# Nanobody changes at the surface of an Acinetobacter NlpC/P60 protein

The target was an NlpC/P60 domain-containing protein from Acinetobacter, possibly a single domain of it. The site combined helices near the N-terminus with strands and neighbouring loops.

Target sequence: MSEFNLQLLSLFEKHYDVQNYHCVHFVIDAAKYLFNKDYSKNFIGLTASLNDAIQTSRKTVIRNKHIKEPKNGCIVLMTSLTGSNHVGLFYGRKVLHLSETGTQYLSINCLKQFYTRFRYYEPLAHL

Starting nanobody (VHH): QVQLVESGGGLVQPGGSLRLSCAASGFVDEFLVDYWVRQAPGKGPEWLSHMGIWSSNPKYTDSVKGRFTISRDNAKNTLYLQMNSLKPDDTAVYYCVALSLVFIPRLYWGQGTQVTVSS

Co-folded model of the target and the binder:
């Protein structure tokens, strides 16, 4: 059955929708399908607003270790030129990211053309 | 230019084993996931297995689970399919497929290698 294959292929054709499917949903799905890991708990406190989900808070610090350099499988927090926060998944040596223009797989150096600040979080085991 | 070249197919008796290889060259830095797909005469493609290049998370369709093993040597950019306990129903052309992404997802297909399982 190609059902699992269709789910993975459809991941990279997703459209950004602030109410129904945005970058956090994409990272959770990508981590599930690529790493077989559930990152949904690492975003506990998520609201409809991405800003609340990404802010460094007590709930976020408990569930994620801030790291200075990206590692395979880490969450990448990126701040746009307009101040908006976005997330991606570090996969191999590049970032998987769903933006309003679609899915992308780009290096940090390439992403610096669009984002001014980068923070990296290693998801911690459920506490 | 991306190229995928399969090898290792052939004729084998029921119960036998084969190991398929898929050598990738060109712009492989954009590859996210590799697949094995087979197509028997008169049938549509059957997607058998995949694994993430950087996640080593192999997945299998039910018809091959427990008999086939996908693996990858990232240093050689080579994908493998170890096929055990082969059955006549496994007779098909086998393709490797790579999912690539920069801004638009793309699938790259190899030429295929024939596997024939018969007495």
């Amino acid at each position: 059955m190609s059902e699992f294959n269709l789910q993975l292929l459809s991941l990279f054709e997703k459209h950004y929708d602030v109410q129904n499917y945005h970058c956090v949903h994409f990272v959770i799905d990508a981590a599930k399908y690529l790493f077989n890991k559930d990152y949904s708990k690492n975003f506990i406190g998520l609201t409809a607003s991405l800003n609340d989900a990404i802010q460094t808070s007590r709930k976020t610090v408990i569930r994620n270790k801030h790291i200075k350099e990206p590692k395979n499988g880490c969450i990448v927090l990126m701040t746009s030129l307009t101040g908006s926060n976005h997330v991606g998944l570090f996969y191999g040596r590049k970032v998987l990211h769903l933006s309003e223009t679609g899915t992308q797989y780009l290096s940090i150096n390439c992403l610096k053309q669009f984002y001014t600040r980068f923070r990296y979080y290693e998801p911690l085991a459920h506490l | 230019q991306v190229q995928l070249v399969e090898s290792g197919g052939g004729l084998v008796q029921p119960g036998g084993s084969l190991r398929l290889s898929c050598a990738a060259s060109g712009f492989v830095d954009e590859f996210l996931v590799d697949y094995w797909v087979r197509q028997a005469p008169g049938k549509g493609p059957e997607w058998l297995s995949h694994m993430g290049i950087w996640s080593s998370n192999p997945k299998y369709t039910d018809s091959v689970k427990g008999r086939f093993t996908i693996s990858r040597d990232n240093a050689k950019n080579t994908l493998y399919l170890q096929m055990n306990s082969l059955k006549p129903d496994d007779t098909a052309v086998y393709y490797c497929v790579a999912l690539s992404l920069v801004f638009i997802p793309r699938l790259y297909w190899g030429q295929g290698t024939q596997v024939t399982v018969s007495s």

All structures and binding outcomes were computed, and none was measured. Numbering is sequential along each chain and follows no antibody scheme. Every change was made in the binder, on the best design so far, called the parent.

## N57M

Binder N57, in CDR2, only grazed target Y33, L34, F35 and N36. Methionine left predicted binding about the same. It rested against target F35 and N36, while binder T61 lost contact with target F4. The starting design remained the parent.

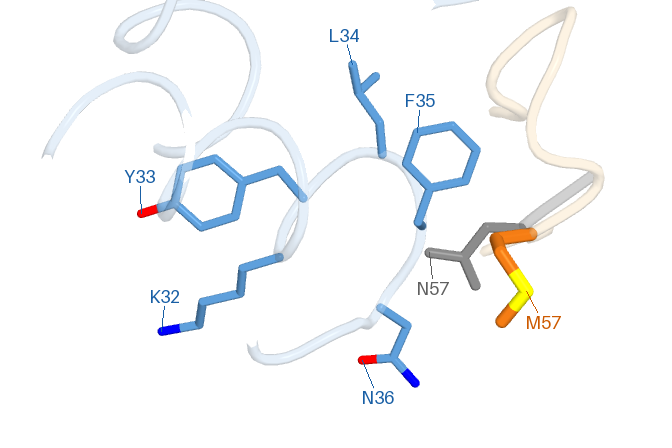
N57M beside target K32 to N36, with the old side chain gray, the new one orange and target residues blue. Here and below, any dashes link polar atoms that lie close in one sampled model; the text goes by what most predictions agree on, which may be fewer bonds.

## G52P

Binder G52, in CDR2, made marginal contact with target Y91. The proline design was a better predicted binder and became the parent. P52 settled against target L34, although binder T61 lost target F4. Proline probably helped by adding nonpolar surface and restraining a backbone that glycine had left flexible.

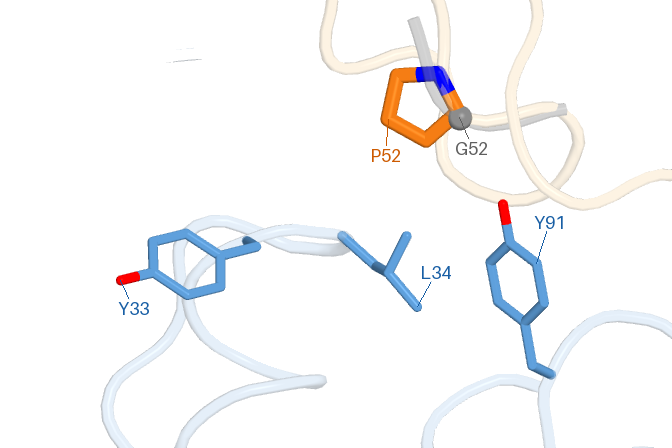
G52P with target Y33, L34 and Y91.

## W54F

Binder W54, in CDR2, lay against target Y91 and G92 and made backbone hydrogen bonds to N72 and Y91. Phenylalanine brought a predicted loss and was dropped. It kept those contacts except the N72 bond, suggesting that the larger indole seated the loop better. Elsewhere, binder L101 and V102 lost contacts along target T103 to Y105, while binder E30 and N57 gained contacts with target K94 and F35, respectively.

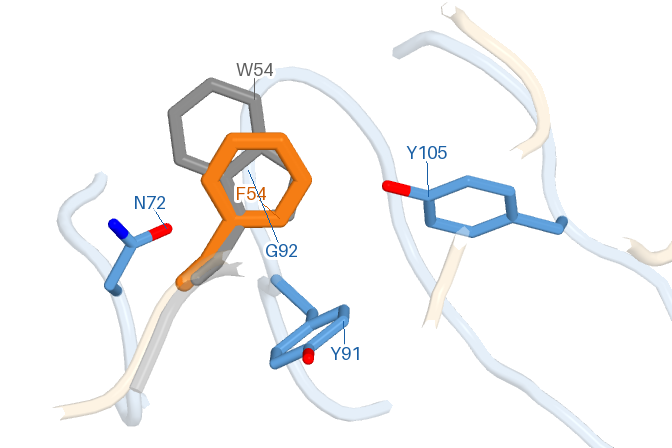
W54F with target N72, Y91, G92 and Y105.

## V33F/L99V/L101Q

Binder V33, in CDR1, touched target L8. In CDR3, L99 met target L9 and F12, and L101 spanned target F12 and T103 to Y105. The design was a far poorer predicted binder and was discarded. No reliable pose emerged. Crowding at 33, shortening at 99 or polarity at 101 could each have disrupted this hydrophobic patch.

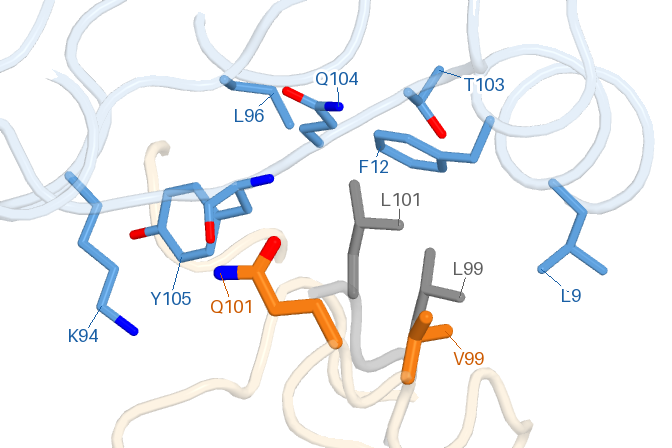
L101Q and L99V laid onto the parent's pose, near target L9, F12 and Y105.

## D34M

Binder D34, in CDR1, had no persistent target contact. Predicted binding was essentially unchanged, and the parent stayed. M34 found no steady partner either. Binder V102 lost its backbone bond to target Y105, and binder F103 left target Q104 and L106, so these contacts may have been dispensable.

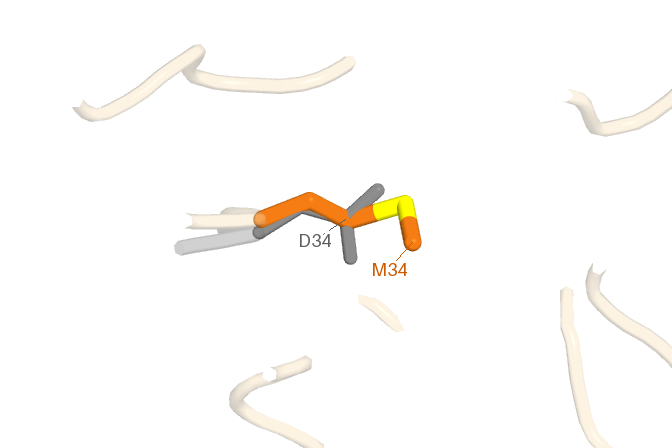
D34M, with no target residue close enough to draw.

## N57P/L99I/F103Y

Binder N57 skimmed target Y33 to N36, L99 touched target L9 and F12, and CDR3's F103 lay on target Q104 and L106. A large predicted loss followed, and the design was set aside. Its placement was too uncertain to assign contacts. Proline may have distorted CDR2, or the altered branching and added hydroxyl may have unsettled CDR3.

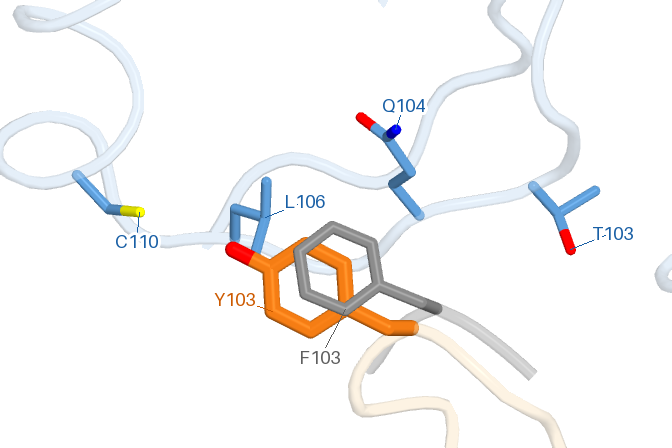
F103Y laid onto the parent's pose, near target T103, Q104, L106 and C110.

## S55V/N57R/L107I

Binder S55, in CDR2, hydrogen-bonded to the backbone of target L34 and touched F35. Binder N57 brushed the same stretch, and CDR3's L107 scarcely reached target L9. This design was predicted to bind far more weakly and was not kept. It had no dependable pose. Valine lacks serine's hydrogen-bonding hydroxyl, a plausible cost that could not be separated from the other changes.

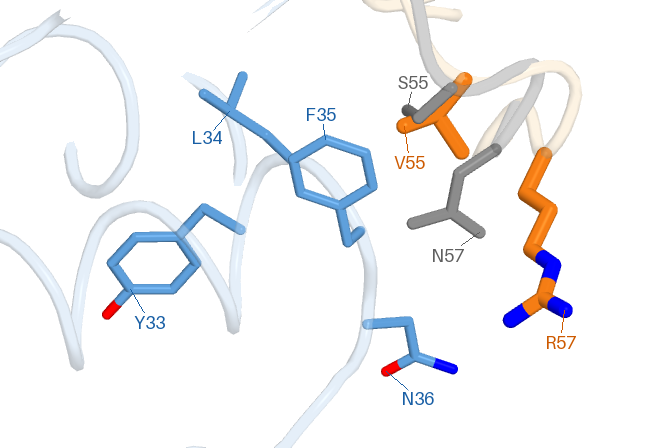
S55V and N57R laid onto the parent's pose, beside target Y33 to N36.

## L32I/I53V/N57Y

Binder L32, in CDR1, sat among target F12, Y91 and Y105. Both it and CDR2's I53 made backbone hydrogen bonds to target Y91, while binder N57 lightly touched target Y33 to N36. The combination gave a predicted gain and became the parent.

I32 and V53 preserved the earlier contacts. Y57 leaned on target N36 and hydrogen-bonded to it, and binder W47 reached target M1. Tyrosine's ring and hydroxyl plausibly suited this polar loop residue, though this design alone could not apportion the gain.

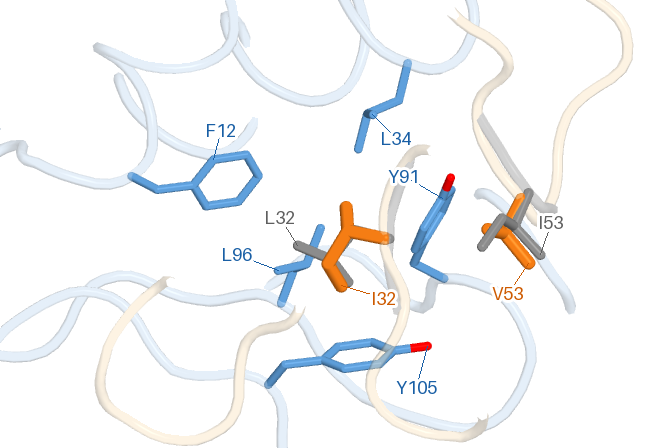
L32I and I53V with target F12, L34, Y91, L96 and Y105.

## Y35P/S55A/V102A

Binder Y35, in CDR1, rested on target N5, S55 bonded to the target L34 backbone, and CDR3's V102 paired backbones with target Y105. The result was a much poorer predicted binder, so the parent stood. The complex could not be modelled with confidence. Proline may have disturbed the nanobody's fold, and the alanines removed a hydroxyl and a strand-favoring side chain.

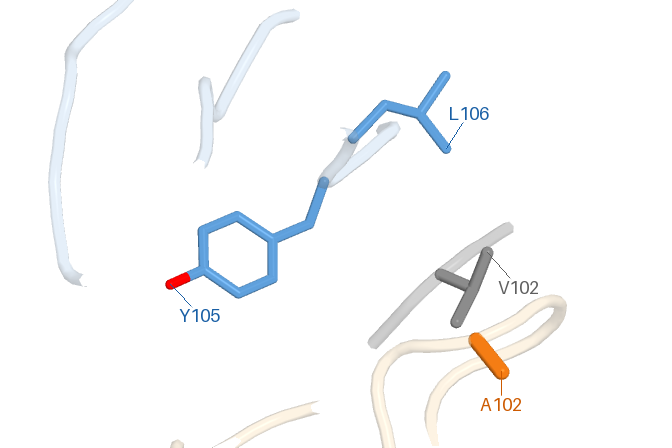
V102A with target Y105 and L106.

## Y57G

Binder Y57 had both packing contact and a hydrogen bond with target N36. With glycine, the design was predicted to bind more weakly, and tyrosine was retained. G57 made no lasting contact, and the other contacts held. This isolated change supported a contribution from tyrosine, although glycine's flexibility may also have mattered.

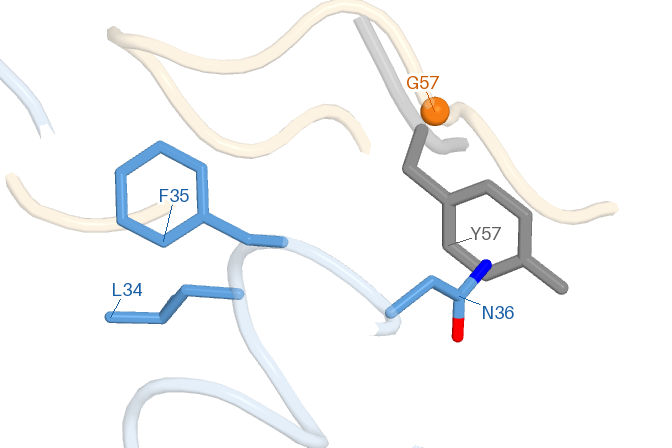
Y57G with target L34, F35 and N36.

## S55M/Y57F/V102A

Binder S55, Y57 and V102 hydrogen-bonded to target L34, N36 and Y105, respectively. The predicted loss was large, and none of the changes was kept.

The pose shifted and those bonds disappeared. M55 lay among target F35, N72, G73 and Y91, F57 met target F35 and K37, and A102 had no stable partner. Binder P52 gained target Y91, but binder I32, W47 and H50 lost target F12, M1 and L8, respectively. The new nonpolar contacts apparently could not replace the original arrangement.

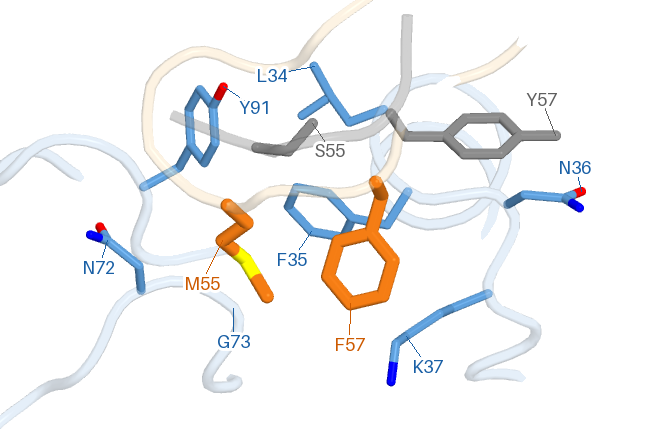
S55M and Y57F with target L34 to K37, N72, G73 and Y91.

## D29M/K59E/L101F

Binder D29, in CDR1, grazed target K94 and Y105, CDR2's K59 lay on target F4, and L101 covered target F12 and T103 to Y105. The design was a poorer predicted binder and was dropped.

M29 brushed target R93, E59 still met target F4, and F101 added target L96. Binder E30 gained a salt bridge to target K94, while binder V102 and F103 lost their strand contacts. A bulkier F101 might have displaced CDR3, but D34M had shed the same contacts without penalty, so the cause remained unclear.

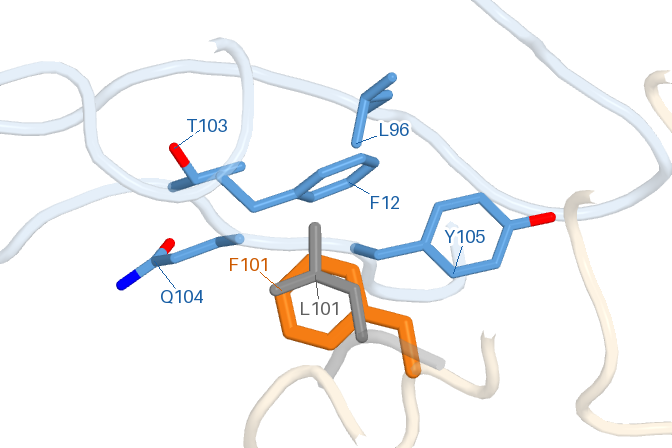
L101F with target F12, L96 and T103 to Y105.

## I32T/P52Y/V102D

Binder I32 nestled among target F12, Y91 and Y105, P52 touched target L34, and V102 paired with the target Y105 backbone. Predicted binding was far weaker, and the parent was kept. No trustworthy pose was found. Possible causes included a polar threonine among aromatic rings, an oversized tyrosine at 52 and aspartate's low preference for strands.

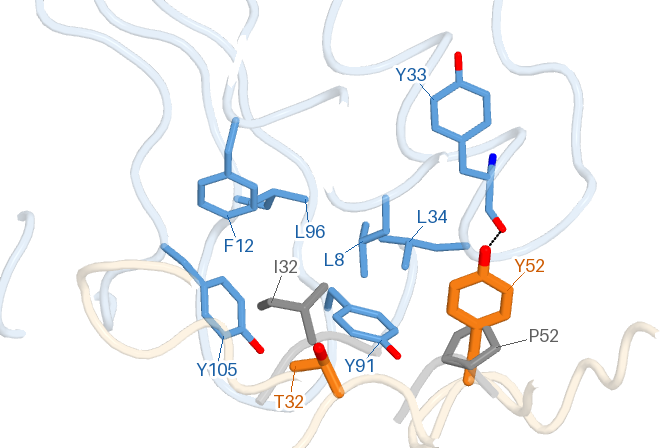
I32T and P52Y laid onto the parent's pose, near target F12, L34, Y91 and Y105.

## E30D/Y35W/H50V

Binder E30, in CDR1, made only glancing contact with target K94 and Y105. Y35 touched target N5, and CDR2's H50 touched target F4 and L8. This design was predicted to bind more tightly and became the parent.

D30 formed a salt bridge with target K94. W35 hydrogen-bonded to target N5 and covered N5 and L9, while V50 met target M1 and F4. Binder T61 replaced W47 against target M1. Charge pairing and broader coverage of the helix may both have helped, but no change was tested alone.

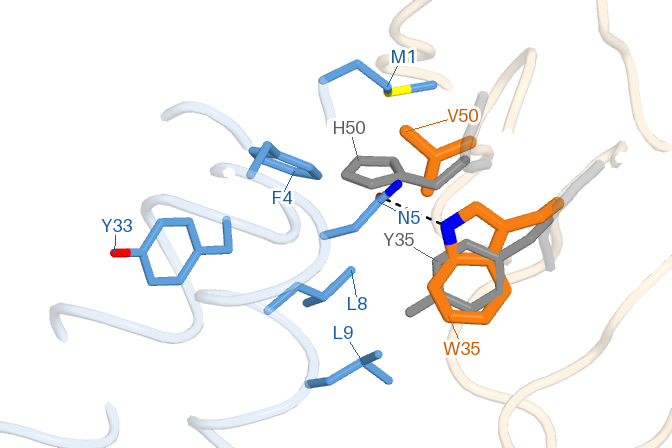
H50V and Y35W with target M1, F4, N5, L8 and L9.

## P105I

Binder P105, in CDR3, sat against target F12. Isoleucine made no appreciable difference to predicted binding, so proline stayed. I105 also touched F12, suggesting that either nonpolar side chain could serve. Binder W54 gained contact with target R93, and binder L99 lost target L9.

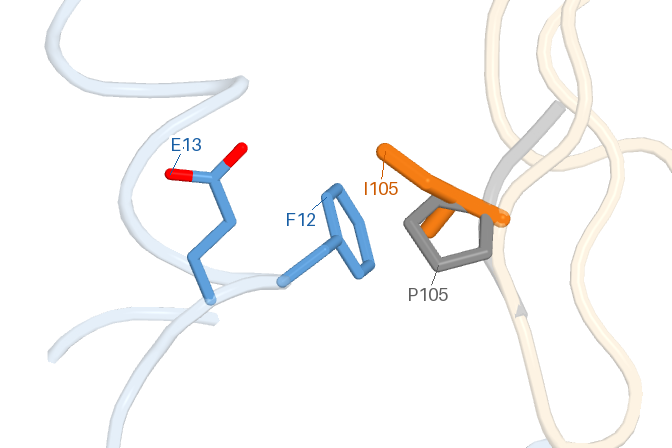
P105I with target F12 and E13.

## The best design and what the target favored

The best design carried E30D/L32I/Y35W/H50V/G52P/I53V/N57Y. It was a far better predicted binder than the start, with a confidently modelled interface.

Final sequence: QVQLVESGGGLVQPGGSLRLSCAASGFVDDFIVDWWVRQAPGKGPEWLSVMPVWSSYPKYTDSVKGRFTISRDNAKNTLYLQMNSLKPDDTAVYYCVALSLVFIPRLYWGQGTQVTVSS

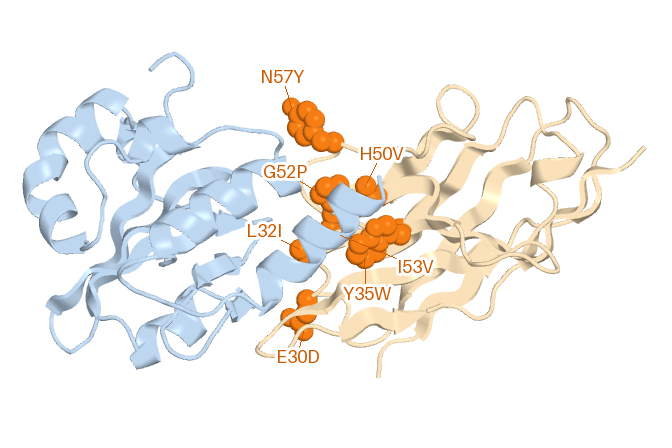
The final complex, with the target pale blue, the binder pale orange and side chains that differ from the start as orange spheres.

The predictions favored a nonpolar centre, with binder I32, V33, L99, L101 and P105 covering target L8, L9, F12, Y91 and Y105. In CDR2, single changes supported proline over glycine at 52, against target L34, tryptophan over phenylalanine at 54, by target N72 and Y91, and tyrosine over glycine at 57. In the best design, Y57 still rested on target N36, though without the hydrogen bond. Aspartate at 30 facing target K94, with tryptophan at 35 and valine at 50 along the target's N-terminal helix, was favored as a set.

The predictions disfavored every design that replaced the small, hydrogen-bonding binder S55 or altered L99, L101 or V102, as well as the one with polar threonine at 32. Those changes always came with others, so the warning applies to the combinations. Overall, the models favored preserving the hydrophobic centre and matching the polar groups around it, and added nonpolar contact did not by itself ensure a predicted gain.